# Shaping a nanobody against PhnB

A lone tryptophan stands out in the binding site on PhnB, a protein from Actinomycetota. It lies among strands that also carry valines and a methionine, near a short stretch of helix and a loop bearing a histidine. All structures and outcomes described here are computed predictions, and none comes from an experiment.

Target sequence, which may be one domain of the protein: MSIDTTTHVNLRGDARAALEFYRSVFGGDLVAVTYADAHAAQRPEEADQIMWGQVTSPDGFRIMAYDVPSSRPWSRGDSPYFVSVRGADADEVSGYWKRLSADDRSTVVVDLAPSGWAPLYGMVTDPFGVTWVLDVAVTR

Starting nanobody (VHH): DVQLQESGGGLVQAGGSLRLSCAASGSIDSIFLVGWWRQAPGKEREFVARIIRGVDTKLADSVKGRFTISIDSAENTLALQMNRLKPEDTAVYYCFAVYRGKYWGQGTQVTVSS

Computed backbone of the complex, before any changes:
Amino acid sequence: MSIDTTTHVNLRGDARAALEFYRSVFGGDLVAVTYADAHAAQRPEEADQIMWGQVTSPDGFRIMAYDVPSSRPWSRGDSPYFVSVRGADADEVSGYWKRLSADDRSTVVVDLAPSGWAPLYGMVTDPFGVTWVLDVAVTR
Amino acid sequence: DVQLQESGGGLVQAGGSLRLSCAASGSIDSIFLVGWWRQAPGKEREFVARIIRGVDTKLADSVKGRFTISIDSAENTLALQMNRLKPEDTAVYYCFAVYRGKYWGQGTQVTVSS
């Protein structure tokens, strides 16, 4: 494997909750390194915040997250990107969709449905401000 | 899951040196964070040194210039070289790793006599 890429969500105090949410949606293992674990906390109240964390699933899902220390500026902002989850199995993709969109803090942007591009396509913004595009891969 | 086993502790005179090793049950190069913490009698466990894979190495101020932390990929071990030891370095030294969880070794006693 020459290179590997992963979304790394930057938050301000919410990274553990975000990682737990993503594990509840996609399954898998959660690893969390706090600023205390790394002996890198700049303030005592930030010691339990996430310096680096990751969720990995056996189905190939991976996401990282961390909490930006108060010494650095941070804004949730608007991003010029979405995170795409594309699967071959409509039931699997629909399962992730249901769990992503079931939280009443999530905002469905495009309902999961057949589209001109894919057998299933949907778009949802999660409680942490990340917008997901879920679709089923076009065969052939 | 990772099992950690420390070795290399013992009794040494002040000014002397010791080298601690920590063997890991999995590949140590794949572990995100590895390090050493120590606990003196009646005191809380305190940070000594750690390596974050691909990021940096950090040592406690009290040991900078005297201790060196390193990974030996060939032996699959984490090492702590301790030079110019002081009686204040007397403690049980614990190997610590973060992988899919947080893992501690059983500890190895280091005693520095004056």
């Amino acid at each position: 494997m020459s290179i590997d890429t992963t979304t790394h969500v930057n938050l301000r105090g919410d990274a553990r909750a975000a990682l737990e949410f993503y594990r509840s949606v996609f399954g898998g293992d959660l690893v969390a390194v706090t600023y205390a674990d790394a002996h890198a906390a700049q303030r005592p109240e930030e010691a339990d915040q996430i310096m680096w964390g990751q969720v990995t699933s056996p189905d190939g899902f991976r996401i990282m997250a961390y909490d930006v220390p108060s010494s650095r500026p941070w804004s949730r902002g608007d991003s010029p990107y979405f995170v795409s989850v594309r699967g071959a199995d409509a039931d699997e993709v629909s399962g992730y969709w249901k769990r992503l969109s079931a939280d009443d803090r999530s905002t469905v942007v495009v309902d999961l449905a057949p589209s001109g591009w894919a057998p299933l396509y949907g778009m949802v913004t999660d409680p942490f401000g990340v917008t997901w595009v879920l679709d089923v891969a076009v065969t052939r | 899951d990772v099992q950690l086993q420390e070795s290399g502790g013992g009794l040494v005179q002040a000014g002397g040196s010791l080298r601690l090793s920590c063997a890991a049950s999995g590949s140590i190069d794949s572990i995100f964070l590895v390090g050493w913490w120590r606990q003196a009698p009646g005191k809380e466990r305190e940070f000594v040194a750690r390596i974050i894979r691909g990021v940096d190495t950090k040592l406690a101020d009290s040991v900078k210039g005297r201790f060196t932390i390193s990974i030996d990929s060939a032996e699959n071990t984490l090492a702590l070289q301790m030079n110019r030891l002081k009686p204040e370095d007397t403690a049980v030294y614990y190997c610590f790793a973060v992988y899919r969880g947080k893992y501690w070794g059983q500890g190895t006693q280091v005693t520095v006599s004056s």

Residues are numbered sequentially along each chain, not by an antibody scheme.

In the starting model, the binder's CDR1 sets Phe32 against the target's Val33 and Trp52, and Leu33 against target Ala38. In CDR2, Arg50 and Lys58 hydrogen-bond to the target backbone at Ala38 and His39, respectively, while Ile52 meets target Met51. Binder Lys58 and framework Phe47 both rest against target His39. In CDR3, Phe96 touches target Asp37 and Val98 covers target Val33, while Arg100 and Lys102 form salt bridges with the target's Asp29 and Asp37, respectively.

## Design 1: F96V

F96V, in CDR3, is predicted to weaken binding relative to the starting design. The binder's Phe96 ring reaches target Asp37, whereas the short valine keeps no lasting contact with the target. Binder Phe32 gains a contact with target Met51, apparently too little to compensate for the bulk removed. Phenylalanine stays at position 96.

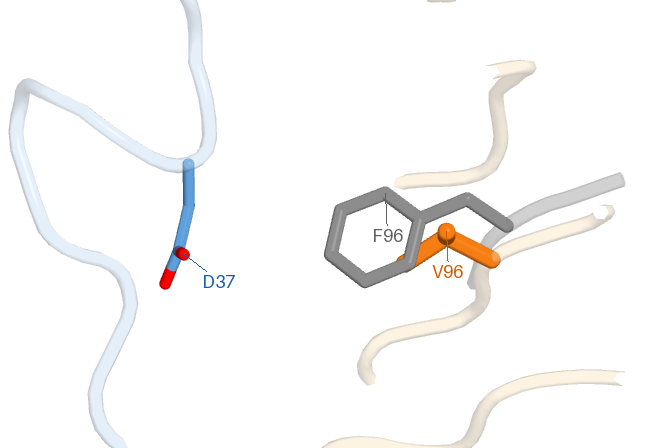
F96V near target Asp37, with the old side chain in gray, the new one in orange and the target residue in blue. Dashes in these pictures mark polar contacts in a single prediction; only those that persist from model to model count as bonds in the text.

## Design 2: F96L

F96L leaves predicted binding about the same as in the starting design. Leucine only grazes target Asp37, where phenylalanine lies against it, so an aromatic ring seems dispensable. Being larger than valine, leucine may fill enough of the vacated space. The starting design remains the best so far.

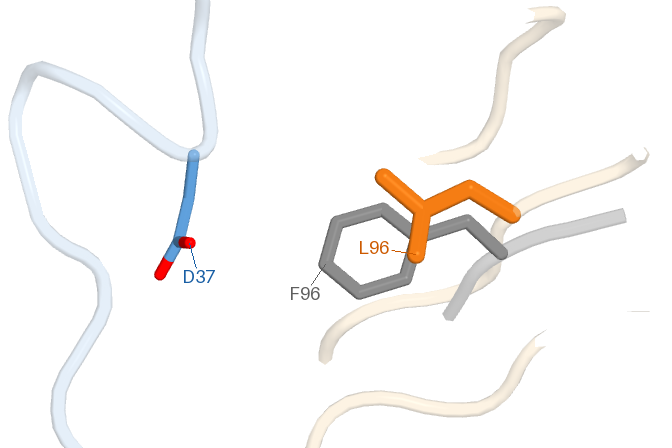
F96L beside target Asp37.

## Design 3: L33R

With L33R in CDR1, the nanobody is expected to be a much weaker binder. The binder's Leu33 sits against target Ala38, but the arginine variant cannot be placed reliably on the target, so its contacts are unknown. A long, charged side chain plausibly fits poorly against alanine's nonpolar methyl group. Leucine is retained.

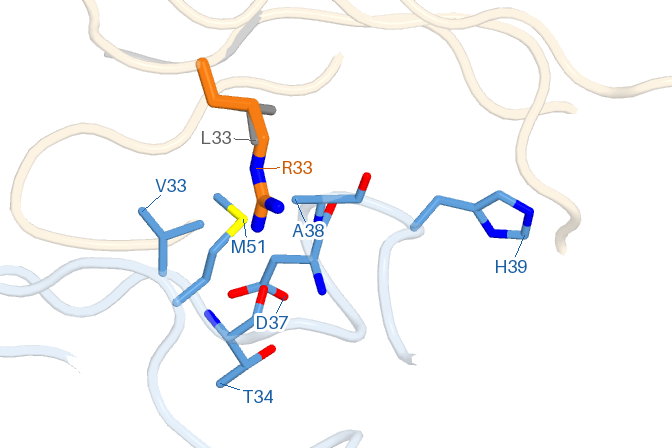
L33R laid onto the earlier design's pose, among target residues including Val33, Asp37 and Ala38.

## Design 4: F32W and I52Q

Together, F32W in CDR1 and I52Q in CDR2 are computed to be roughly neutral. Binder Trp32 keeps the contact with target Trp52 but loses target Val33. Where binder Ile52 rests on target Met51, the polar glutamine only brushes that residue and target Ala40.

The whole nanobody also shifts. Its Arg50 moves its hydrogen bond from the backbone of target Ala38 to that of His39, and its Lys58 loses its own bond there. Binder Leu33 gains target Met51, and binder Phe96 gains target Ala38. Gains and losses may cancel, though the effects of the two substitutions cannot be separated. Neither is kept.

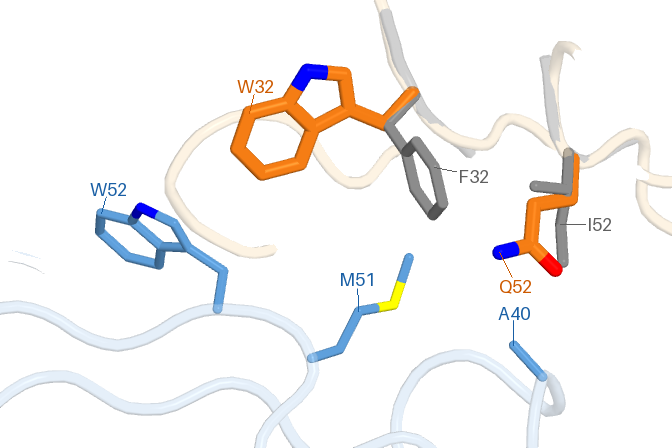
F32W and I52Q with target Ala40, Met51 and Trp52, the old binder laid onto the new pose.

## Design 5: R50M

Predicted binding is weaker with R50M in CDR2. The binder's Arg50 donates a hydrogen bond to the backbone of target Ala38, which a methionine side chain cannot do. That loss is a reasonable explanation, but the variant has no dependable modelled position to check it against. Arginine stays.

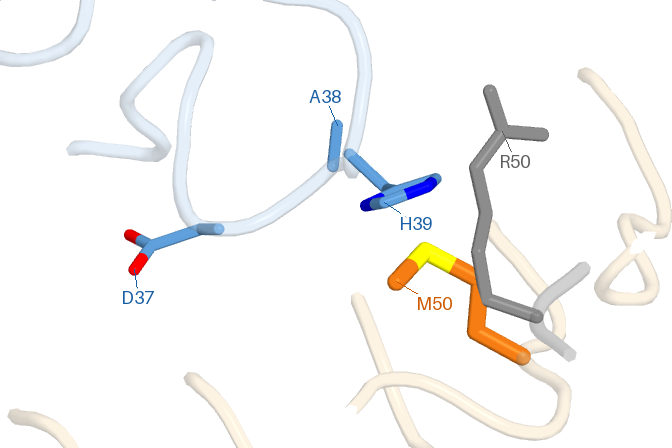
R50M alongside target Asp37, Ala38 and His39.

## Design 6: R50Y and Y99L

Combining R50Y in CDR2 with Y99L in CDR3 is computed to be strongly unfavorable. The pair removes the arginine that bonds to target Ala38 and a tyrosine that lightly touches target Val31, and the resulting binding arrangement is uncertain. Design 5 makes the arginine's loss a suspect, but either substitution could contribute. The starting design is still the best so far.

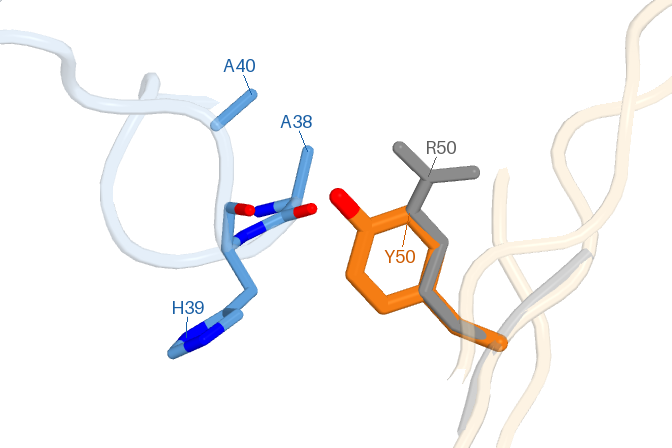
R50Y laid onto the earlier design's pose, near target Ala38, His39 and Ala40.

## Design 7: F32Y and F96I

F32Y with F96I makes no appreciable difference to predicted binding, and neither is carried forward. Binder Tyr32 lies against the target's Val33 and Trp52 just as phenylalanine does. Binder Ile96 has no persistent target contact, like the valine in design 1. Losing the contact with target Asp37 therefore seems insufficient to explain that earlier result; side-chain volume may matter more.

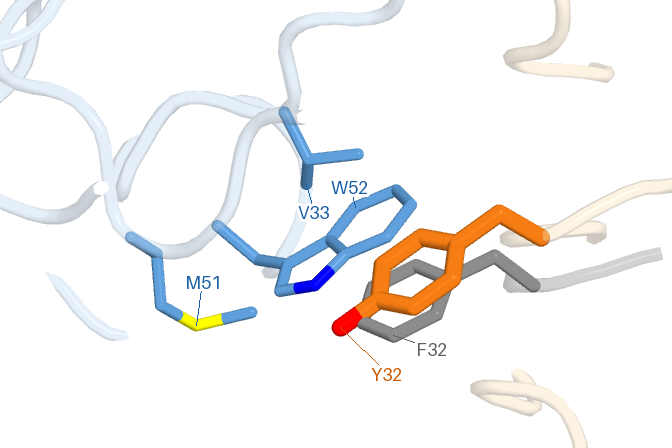
F32Y with target Val33, Met51 and Trp52.

## Design 8: I52V and R100T

I52V in CDR2 and R100T in CDR3 are together predicted to strengthen binding. The smaller valine still reaches target Met51, and threonine stays against target Asp29 while giving up arginine's salt bridge. Elsewhere, binder Leu33 adds contacts with the target's Val33 and Asp37, and binder Arg50 settles against target Ala38.

Shorter side chains may let the nanobody sit closer to the helix, although neither substitution can be credited alone. The salt bridge is evidently dispensable in this combination. Both substitutions are carried forward in the new best design so far.

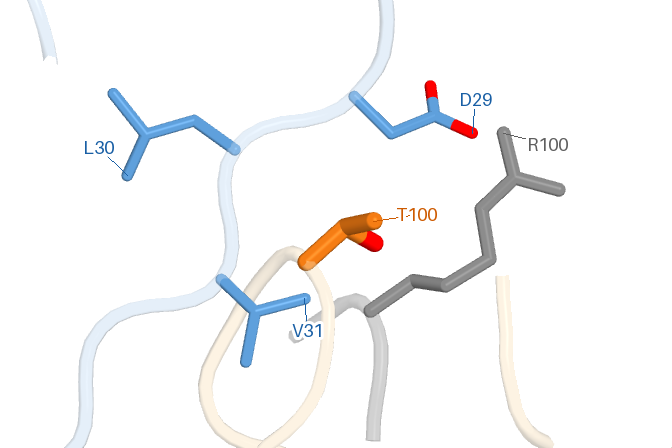
R100T beside target Asp29, Leu30 and Val31.

## Design 9: Y99S

Adding Y99S in CDR3 is computed to be favorable. In design 8, the binder's Tyr99 leans on target Val31; serine merely skims the target strand at Leu30, Val31 and Ala32. These lighter contacts do not by themselves explain the gain, though a small residue may let the loop lie more easily along the strand. Y99S joins I52V and R100T in the best design so far.

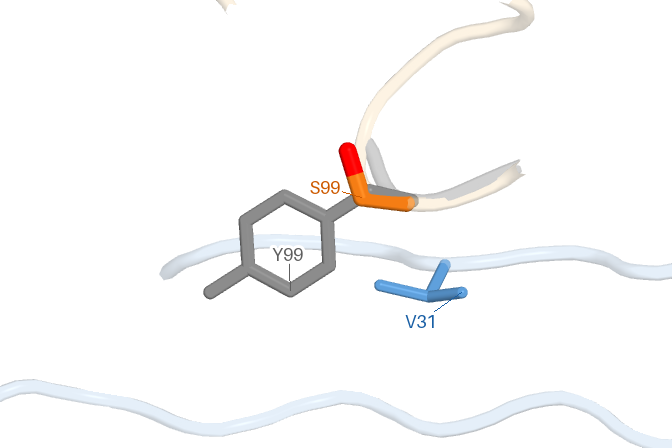
Y99S next to target Val31.

## Design 10: L33P

L33P is predicted to weaken binding sharply compared with design 9. The binder's Leu33 by now spans the target's Val33, Asp37 and Ala38, linking strand and helix, whereas the proline variant yields no trustworthy placement. Proline lacks leucine's reach and restricts the backbone, so it may both remove those contacts and distort CDR1. The substitution is dropped.

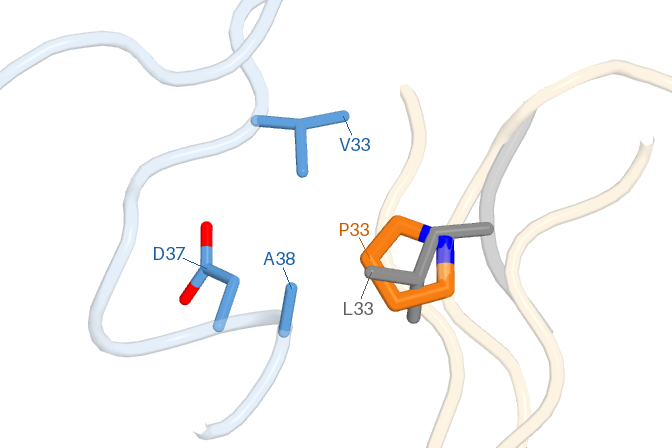
L33P with target Val33, Asp37 and Ala38.

## Design 11: F32Y

With F32Y as the only change to design 9, the nanobody is expected to bind about equally well. Either ring rests on the target's Val33 and Trp52, and tyrosine's hydroxyl finds no modelled hydrogen bond to the target. This agrees with design 7, and design 9 remains the best so far.

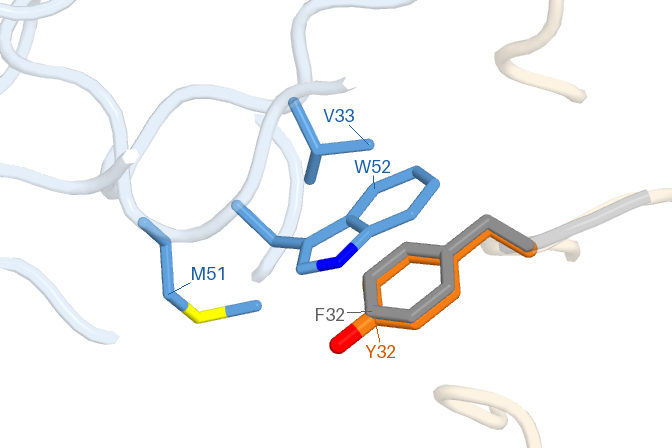
F32Y near target Val33, Met51 and Trp52.

## Design 12: F32G

Predicted binding is stronger with F32G. In place of a ring pressed against the target's Val33 and Trp52, glycine makes only glancing contact with those residues and target Val31. Binder Val55 in CDR2 now meets target Trp52, while binder Phe96 leaves target Asp37.

One inference is that the ring, despite its own contacts, keeps CDR2 from a better fit against the tryptophan. Glycine's backbone freedom may also help. F32G is added to the best design so far.

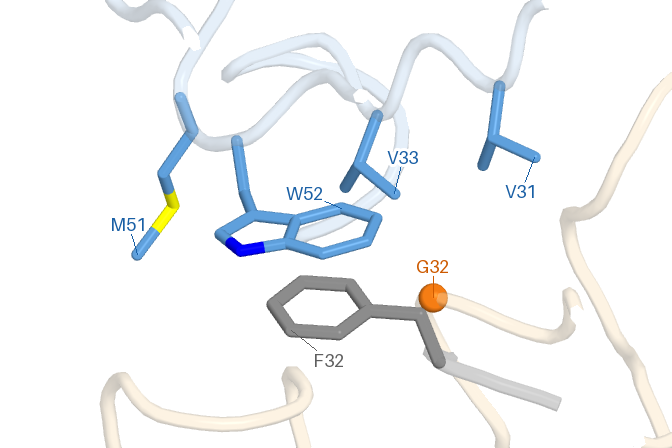
F32G with target Val31, Val33, Met51 and Trp52.

## Design 13: V98W

V98W in CDR3 is expected to give a far weaker binder than design 12. The binder's Val98 fits against the target's Val33 and Asp37. Tryptophan keeps the aspartate contact and gains a hydrogen bond to the backbone of target Ala32, but it loses target Val33, and binder Lys102 no longer lies against target Asp37. The bulky ring probably disrupts a close fit worth more than the new bond. Valine is kept.

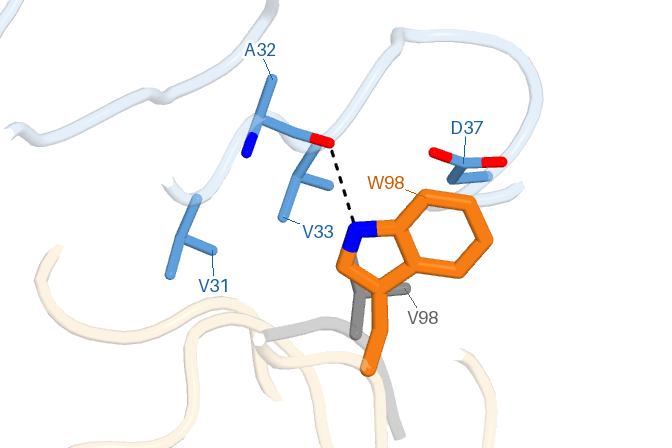
V98W among target Val31, Ala32, Val33 and Asp37.

## Design 14: G32W

G32W is computed to be highly unfavorable. A ring again covers the target's Val33 and Trp52, and binder Phe96 returns to target Asp37, but binder Val55 loses target Trp52. This reverses the changes of design 12 and supports the idea that bulk here excludes a better arrangement. Tryptophan's apparent tolerance in design 4 is consistent, since there it replaces another ring and accompanies a second substitution. Glycine stays.

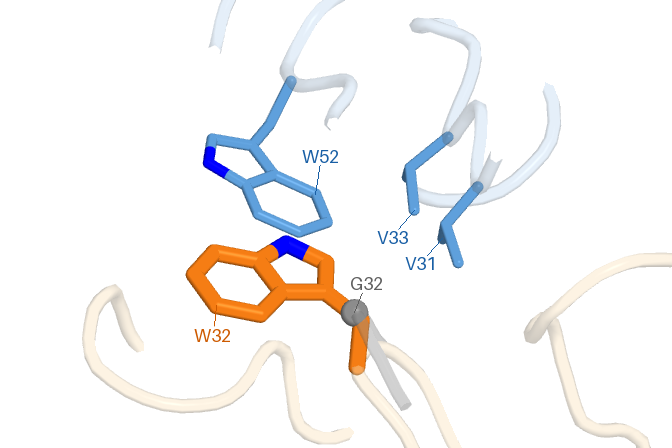
G32W beside target Val31, Val33 and Trp52.

## Design 15: V98A

V98A is predicted to weaken binding relative to design 12. Valine's close contacts with the target's Val33 and Asp37 become faint with alanine, which also just brushes the target's Val31 and Ala32. Alanine appears too small for a space where tryptophan appears too large. The substitution is not kept.

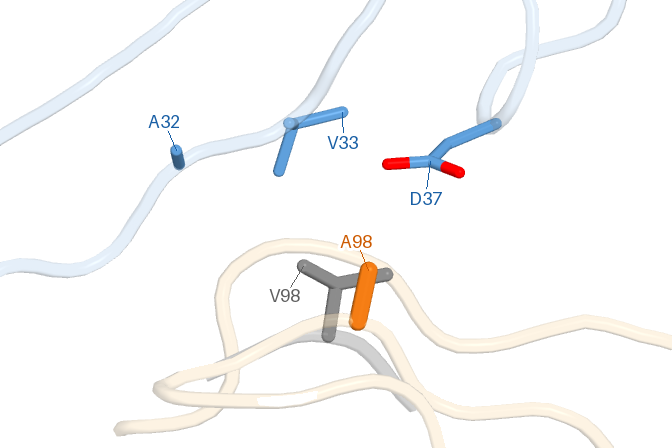
V98A near target Ala32, Val33 and Asp37.

## The resulting nanobody

Design 12 is the best overall. It carries F32G, I52V, Y99S and R100T, has a confidently modelled interface, and is expected to be a much stronger binder than the starting nanobody.

Its sequence: DVQLQESGGGLVQAGGSLRLSCAASGSIDSIGLVGWWRQAPGKEREFVARIVRGVDTKLADSVKGRFTISIDSAENTLALQMNRLKPEDTAVYYCFAVSTGKYWGQGTQVTVSS

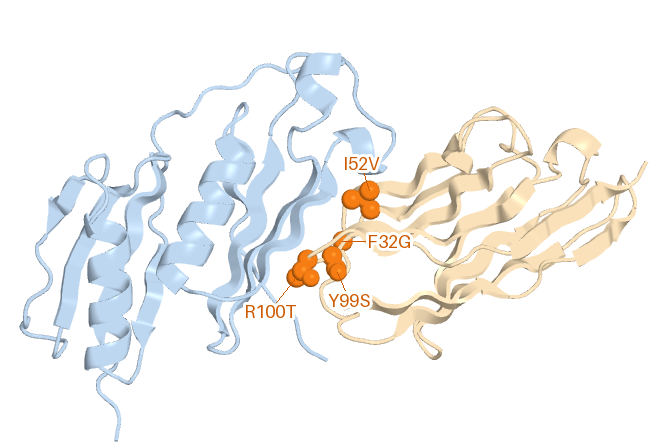
The whole final complex, with the target in pale blue, the binder in pale orange and the side chains that differ from the start as orange spheres.

## What PhnB wants from a binder

The predictions favor medium-sized aliphatic side chains over the target's Val33 and nearby helix, supplied by binder Leu33 and Val98. Binder Val52 also ends up against target Val33, while binder Val55 covers the target's Met51 and Trp52.

Polar contacts come from binder Arg50 and Lys58, which bond to the target backbone at Ala38 and His39, and from binder Lys102, which pairs with target Asp37. Binder Phe47 rests on target His39. Of these binder residues only Arg50 is varied, so the importance of the others is inferred from the structure alone.

Elsewhere in the binder, the predictions favor small residues: glycine at 32, serine at 99, and valine at 52 together with threonine at 100. They disfavor arginine or proline at 33, methionine at 50, the pairing of R50Y with Y99L, valine at 96 in the starting design, and either alanine or tryptophan at 98. They also argue against a large ring at binder position 32, where leaving room appears to let CDR2 reach the target's tryptophan.